# Fitting a minibinder to the Snf21 HSA helix

A tyrosine, with its broad ring and hydrogen-bonding hydroxyl, stands out on a helical surface otherwise lined with alanines, aliphatic side chains and polar groups. This site belongs to the target, the HSA domain of chromatin structure-remodeling complex subunit Snf21 from Schizosaccharomyces pombe. Every structure and outcome here is computed, and none is measured.

Target sequence: QRSDRERRLKQKQCDYLQTVCAHGREINVRTKNAQARAQKANRAVLAYHSHIEKEEQRRAERNAKQRLQALKE

Starting binder, 78 residues: MLSERLARVIEKIEKAIPKARARGADPEGIEILEALLEAKKDLHDVISDGDGDDPVTRALARQSAEYAEELIQRLLSR

Computed backbone of the complex, before any changes:
Amino acid sequence: QRSDRERRLKQKQCDYLQTVCAHGREINVRTKNAQARAQKANRAVLAYHSHIEKEEQRRAERNAKQRLQALKE
Amino acid sequence: MLSERLARVIEKIEKAIPKARARGADPEGIEILEALLEAKKDLHDVISDGDGDDPVTRALARQSAEYAEELIQRLLSR
């Protein structure tokens, strides 16, 4: 009877630990997903700035050609 | 403290999006800013629940805030 009571207490402790471990696994997955989305958004910002810088360079080159052509006149 | 800093950055982004739309800023830039907002909210939720004592999460939160501020500046300066 004491052995049965101890077994029930150990089972309750085991159930609690499994619940805590399952929570920890959920938290780890959620954290990794949040990190991945943030990294993806950060890469998109870098690609956007690079695209805009290239567009600005092409625009500057067109303007320089136009100024040079005007001088030939 | 980190949670509070993230909340302030999120608020800044939320306010910047309608301003950028009203000024006719580049729609592609606004779409990316919206993606940053969602990512920052995800990080804020993780950190607020006490999960955010991870160095990678802290570094990403700071980097994303810097990128958001740079993008906001570009979109609103036009």

The binder meets the target through its second and third helices and nearby loops. Each candidate adds binder mutations to the incumbent, the best design so far, and is compared with it.

## Candidate 1

Problem: How do p.Ile32Phe and p.Val46Gln, both in helix 2, affect the starting design?

Solution: Predicted binding is far weaker. Binder Ile32 originally rests against target Ala44, Val45 and Tyr48, and binder Val46 against target Arg30 and Thr31. Larger side chains may fit poorly, but the mutant cannot be placed reliably, so its contacts are unknown.

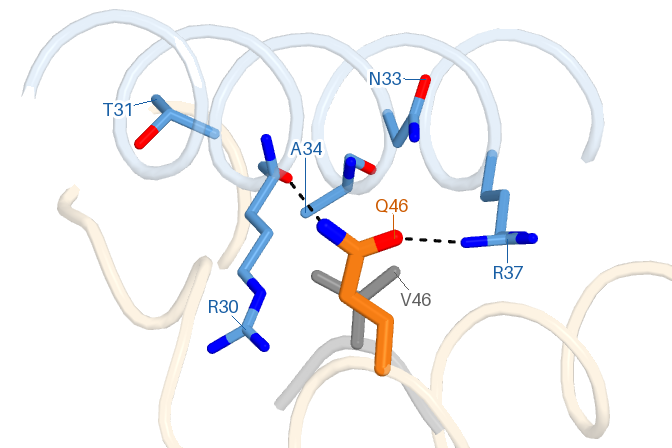
The p.Val46Gln site near target Arg30, Thr31, Ala34 and Arg37 (blue), with the old binder overlaid on the new pose, old side chain gray and new orange. Here and below, any dashes link polar atoms that lie close in one sampled model; the text goes by what most predictions agree on, which may be fewer bonds.

## Candidate 2

Problem: What follows from p.Glu28Tyr and p.Gly29Phe, early in helix 2?

Solution: The pair is computed to be strongly unfavorable. In the incumbent, Glu28 lies against target Tyr48 and Gly29 just grazes it. Two added rings could crowd that tyrosine, though the modelled arrangement is too uncertain to tell.

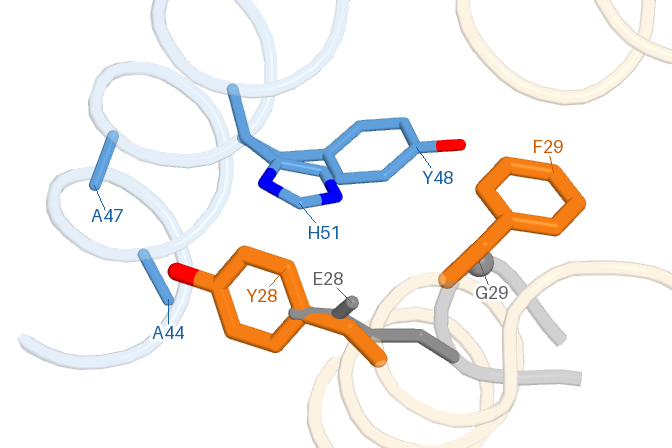
Mutations p.Glu28Tyr and p.Gly29Phe with target Ala44, Ala47, Tyr48 and His51.

## Candidate 3

Problem: How does p.Ile32Phe fare alongside p.Arg74Asn in helix 3?

Solution: It comes out behind in the prediction, without a dependable pose. Binder Arg74 normally hydrogen-bonds to target His49, touches Ile52 and forms a salt bridge with Glu56. Short, neutral asparagine probably cannot do all this, but the phenylalanine may share the blame.

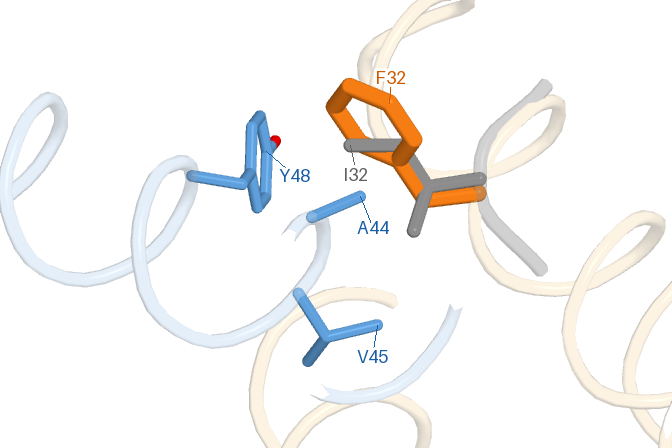
Mutation p.Ile32Phe with target Ala44, Val45 and Tyr48.

## Candidate 4

Problem: What do p.Asp51Val in the loop and p.Val56Leu in helix 3 do?

Solution: Predicted binding is about the same, so the incumbent stays. Binder Val51 keeps the aspartate's contact with target Ile27 but forfeits its salt bridge to Arg30, suggesting that this bridge is dispensable. Binder Leu56 meets target Gln35 as valine does.

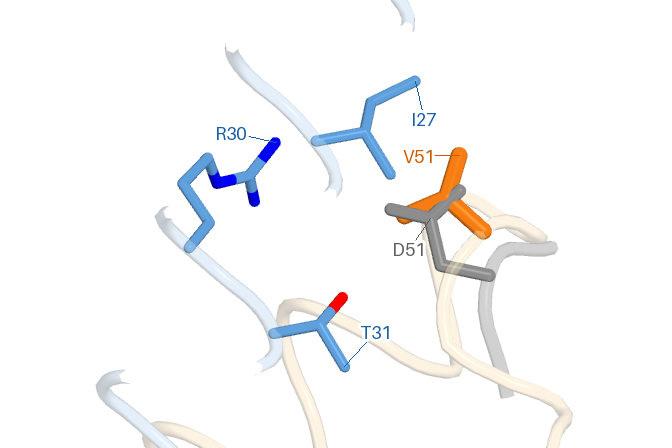
Mutation p.Asp51Val with target Ile27, Arg30 and Thr31.

## Candidate 5

Problem: What comes of p.Asp49Gln at the end of helix 2 with p.Asp54Trp in the loop?

Solution: The prediction is roughly level, and neither is kept. Binder position 49 trades its salt bridge to target Arg30 for a hydrogen bond. Position 54 goes from skimming target Gln35 to leaning on Ile27, while binder Asp51 loses its contacts. Helix 3 now reaches target Leu17 and Val20, suggesting a shifted pose with no net advantage.

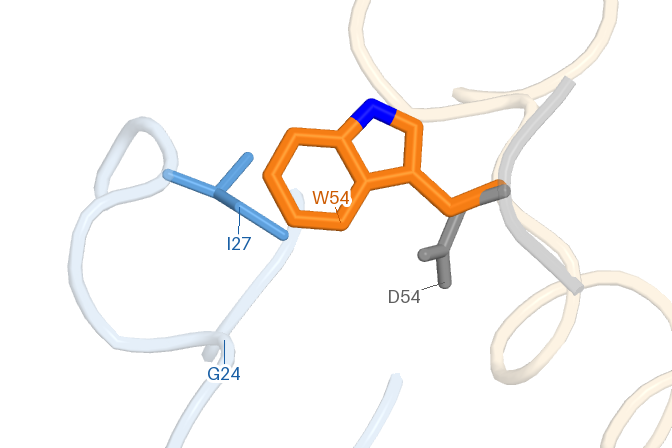
Mutation p.Asp54Trp with target Gly24 and Ile27, the old binder superposed on the new pose.

## Candidate 6

Problem: Where do p.Asp42Tyr in helix 2 and p.Leu60Thr in helix 3 leave the design?

Solution: They are expected to hurt. Binder Tyr42 spreads across target Arg30, Asn33, Ala34 and Arg37, giving up the aspartate's salt bridge to Arg37. Binder Thr60 touches target Ala38 and hydrogen-bonds to Gln39, replacing leucine's packing against Gln35 and Gln39. Binder Leu43 also leaves target Ala38, so lost leucine packing may outweigh the ring's reach.

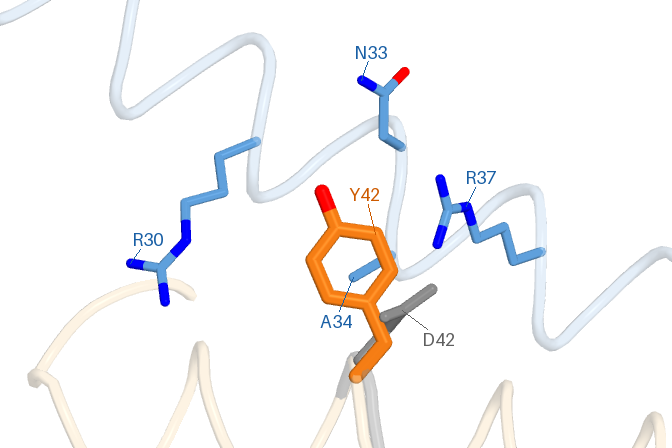
Mutation p.Asp42Tyr with target Arg30, Asn33, Ala34 and Arg37.

## Candidate 7

Problem: What happens when p.Ile32Phe is paired with p.Leu36Arg, one helical turn along?

Solution: This is predicted to impair binding severely, and no trustworthy pose emerges. Binder Leu36 ordinarily covers target Ala41 and Val45, a nonpolar patch probably ill suited to a charge. All three Phe32 candidates trail the incumbent, which casts suspicion on that ring without isolating it.

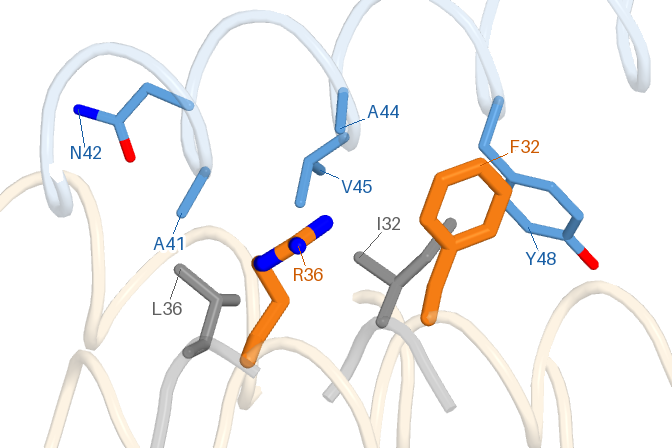
Mutations p.Ile32Phe and p.Leu36Arg with target Ala41, Asn42, Ala44, Val45 and Tyr48.

## Candidate 8

Problem: How does the design respond to p.Glu28Leu and p.Asp42Leu in helix 2?

Solution: It comes out slightly ahead in the prediction and becomes the incumbent. Binder Leu28 retains the contact with target Tyr48. Binder Leu42 still touches target Ala34 and lies along Arg37 instead of pairing with its charge. Leucine plausibly suits both the tyrosine ring and arginine's hydrocarbon stem, though the two effects cannot be separated.

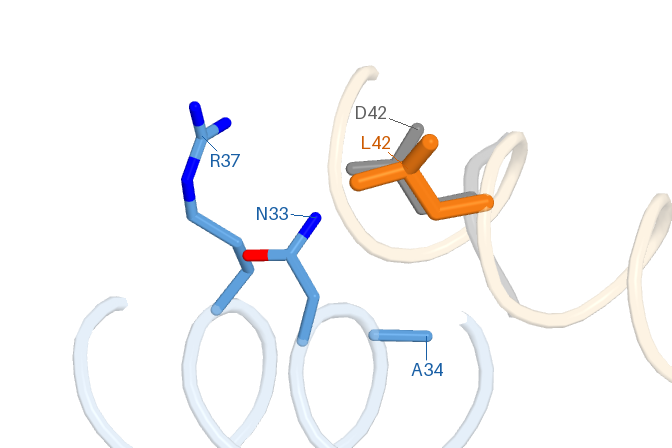
Mutation p.Asp42Leu with target Asn33, Ala34 and Arg37.

## Candidate 9

Problem: What does p.Asp49Gln do together with p.Glu70Ser in helix 3?

Solution: Predicted binding is stronger, and both carry forward. Binder Ser70 hydrogen-bonds to target His49, which glutamate hardly contacts, and neighboring binder Leu71 gains target Val45. Binder Gln49 again replaces a salt bridge to target Arg30 with a hydrogen bond. The compact hydroxyl is a tempting explanation, but neither mutation is tested alone.

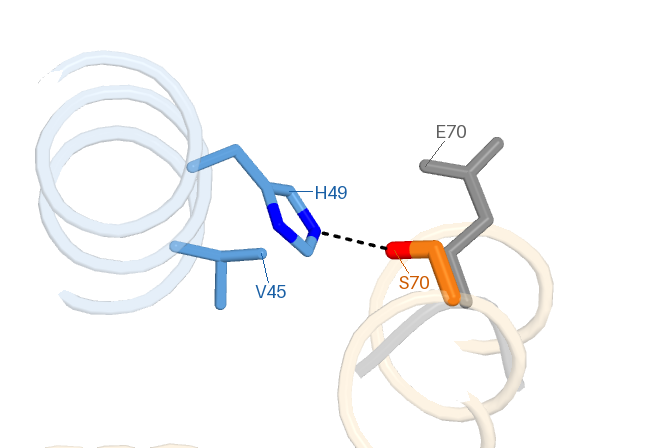
Mutation p.Glu70Ser with target Val45 and His49.

## Candidate 10

Problem: What is the effect of two loop mutations, p.Asp26Tyr and p.Asp51Gln?

Solution: The candidate falls far behind in the prediction, with its placement unresolved. The incumbent's Asp26 touches and hydrogen-bonds to target Tyr48, while its Asp51 engages target Ile27 and Arg30. Since position 51 tolerates valine in candidate 4, replacing Asp26 is the likelier cause.

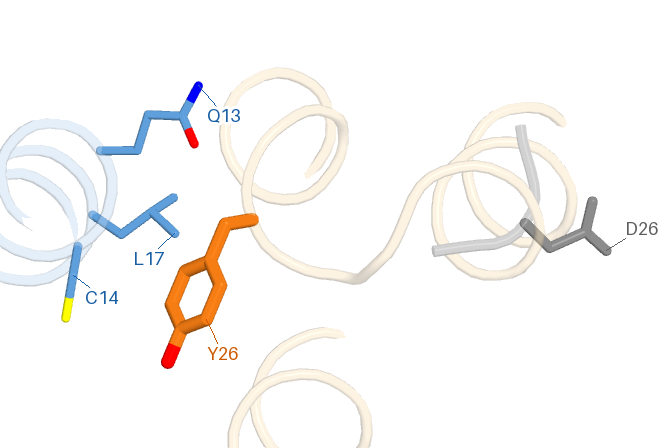
Mutation p.Asp26Tyr with target Gln13, Cys14 and Leu17, the old binder superposed on the new pose.

## Candidate 11

Problem: How do p.Leu42Arg in helix 2 and p.Thr57Gln in helix 3 perform?

Solution: They are computed to be unfavorable. Binder Arg42 only brushes target Ala34 and Arg37, where leucine packs, perhaps because the arginines repel. Binder Gln57 lacks threonine's hydrogen bond to target Gln35, and binder Leu43 loses target Ala34 and Ala38.

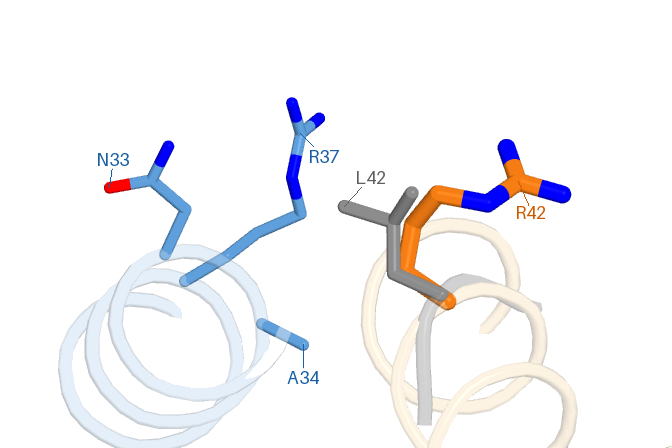
Mutation p.Leu42Arg with target Asn33, Ala34 and Arg37.

## Candidate 12

Problem: What results from p.Val46Pro in helix 2 and p.Tyr67Asn in helix 3?

Solution: Little changes in predicted binding, and the incumbent stands. Binder Pro46 reduces valine's packing against target Arg30 and Thr31 to a faint touch on Thr31. Binder Asn67 hydrogen-bonds to target Asn42 and keeps Val45 but loses Leu46. Proline also tends to disrupt helices, so the contacts do not readily explain this tie.

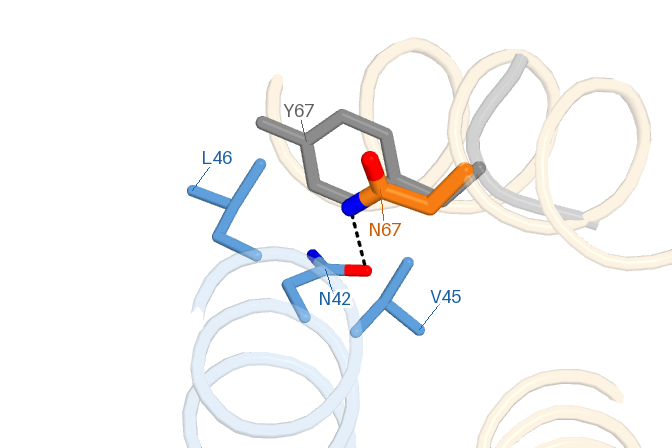
Mutation p.Tyr67Asn with target Asn42, Val45 and Leu46.

## Candidate 13

Problem: What should be expected of p.Ala39Glu in helix 2 with p.Asp51Trp in the loop?

Solution: Predicted binding is weaker. Binder Glu39 retains alanine's contacts with target Arg37 and Ala38 but forms no salt bridge, so it may crowd a charge into a tight spot. Binder Trp51 lies against target Ile27 and Arg30 without aspartate's charge pairing, and binder Gln49 and Asp54 lose their hydrogen bonds to the target. Either mutation could be responsible.

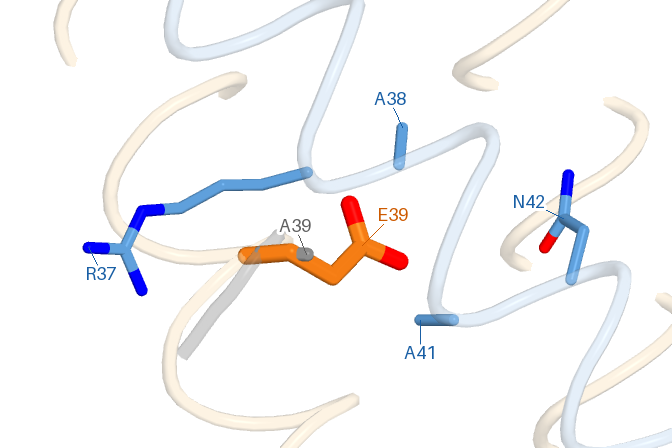
Mutation p.Ala39Glu with target Arg37, Ala38, Ala41 and Asn42.

## Candidate 14

Problem: How do p.Val46Thr in helix 2 and p.Ser64Gln in helix 3 turn out?

Solution: The pair is expected to hurt. Binder Thr46 keeps target Thr31 but loses Arg30. Binder position 64, previously just skimming target Asn42, now presses on Ala38, which binder Ala39 and Leu43 both release. The longer glutamine may be displacing better-suited nonpolar partners.

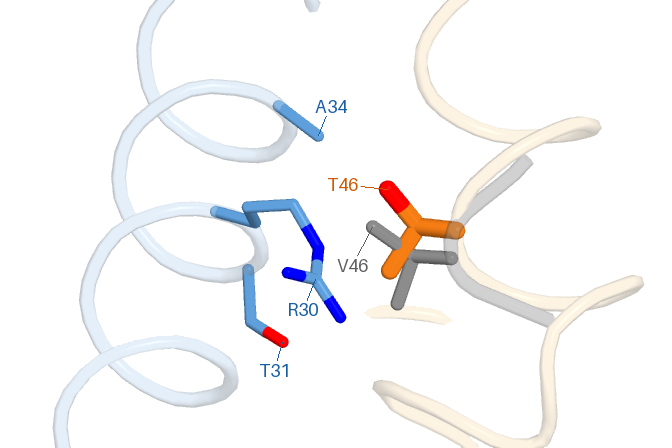
Mutation p.Val46Thr with target Arg30, Thr31 and Ala34.

## Candidate 15

Problem: What happens with p.Leu28Lys in helix 2 and p.Gln63Glu in helix 3?

Solution: These are predicted to improve binding, and both join the incumbent. Binder Lys28 rests on target Tyr48 as leucine does, and binder Leu75 now reaches that ring too. Binder Glu63 preserves the hydrogen bond to target Asn42. Lysine's charge may favor an aromatic neighbor, and glutamate is a strong hydrogen-bond acceptor, but such similar contacts leave the cause open.

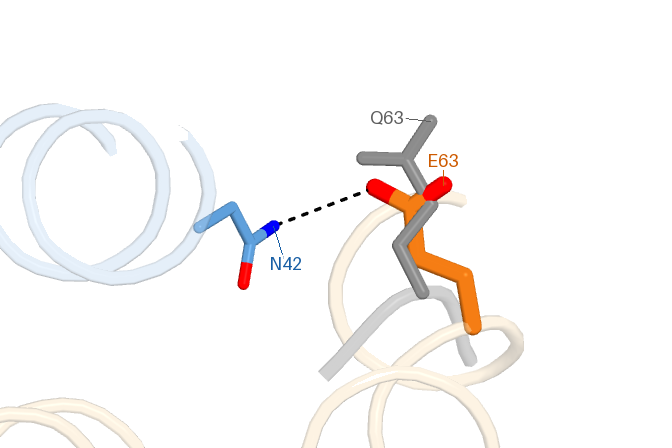
Mutation p.Gln63Glu with target Asn42.

## Candidate 16

Problem: Where do p.Leu42Ala in helix 2 and p.Gly50Pro in the following loop lead?

Solution: The candidate comes out behind in the prediction. Binder Ala42 reaches target Ala34 but no longer Arg37. Binder Pro50 grazes target Ile27, where glycine has no lasting contact, while binder Asp51 loses target Ile27 and Arg30. Reduced packing and a stiffened loop could both contribute.

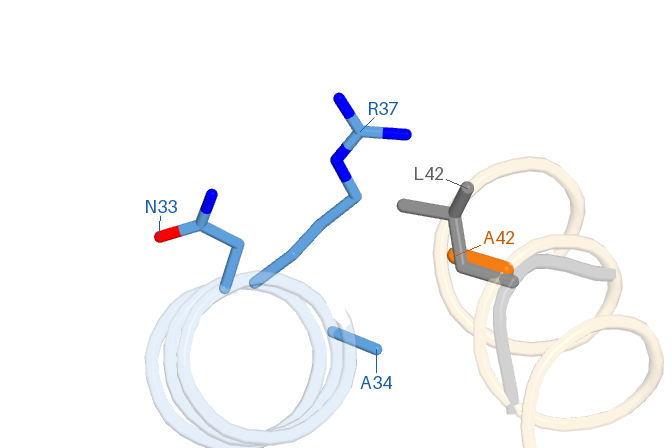
Mutation p.Leu42Ala with target Asn33, Ala34 and Arg37.

## Candidate 17

Problem: What do p.Thr57Met and p.Tyr67Ser, both in helix 3, bring about?

Solution: The combination is computed to be unfavorable. Binder Met57 exchanges a hydrogen bond to target Gln35 for packing against Thr31 and Gln35. Binder Ser67 hydrogen-bonds to target Asn42 and keeps Val45 but loses Leu46, much like the tolerated asparagine. The cost may therefore lie at position 57, or in binder Leu36 slipping off target Val45.

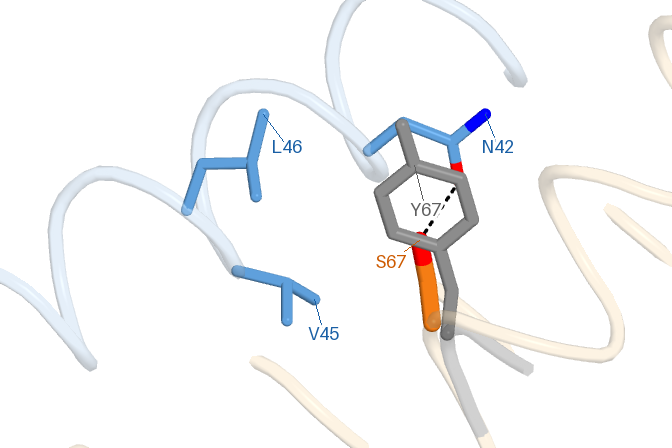
Mutation p.Tyr67Ser with target Asn42, Val45 and Leu46.

## The final design and what the target wants

Candidate 15 is the overall best, carrying p.Glu28Lys, p.Asp42Leu, p.Asp49Gln, p.Gln63Glu and p.Glu70Ser relative to the start. Its predicted binding is far stronger than the starting design's, with moderate confidence in the modelled interface.

Final sequence: MLSERLARVIEKIEKAIPKARARGADPKGIEILEALLEAKKLLHDVISQGDGDDPVTRALARESAEYAESLIQRLLSR

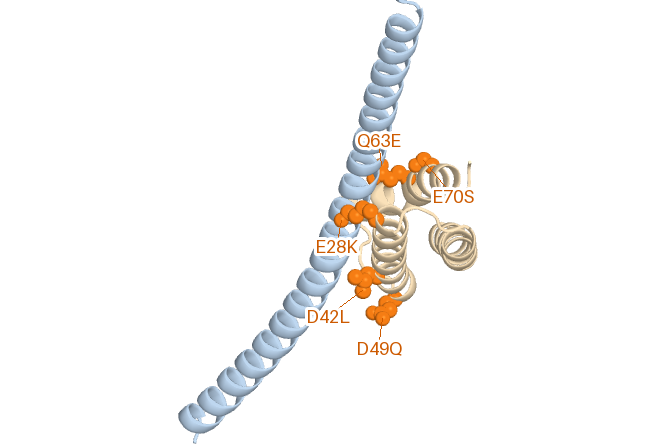
The final complex, with the target pale blue, the binder pale orange and side chains that differ from the start as orange spheres.

The predictions favor a binder that surrounds target Tyr48, using Asp26 for a hydrogen bond and Lys28, Ile32, Leu71, Arg74 and Leu75 for packing. Along the target's strip of Ala34, Ala38, Ala41 and Val45, they favor aliphatic binder residues: Leu36, small Ala39, Leu42, Leu43 and Leu60. Polar binder groups complete the interface, with Thr57 meeting target Gln35, Glu63 meeting Asn42, Ser70 meeting His49, and Arg74 reaching His49, Glu53 and Glu56. Salt bridges to target Arg30 appear optional.

The predictions argue against aromatic rings at binder positions 26, 28, 29 and 32, charge at 36 or 39, longer side chains at 57 or 64, and tyrosine, arginine or alanine at 42. Because every mutation arrives with a partner, each of these preferences remains an inference.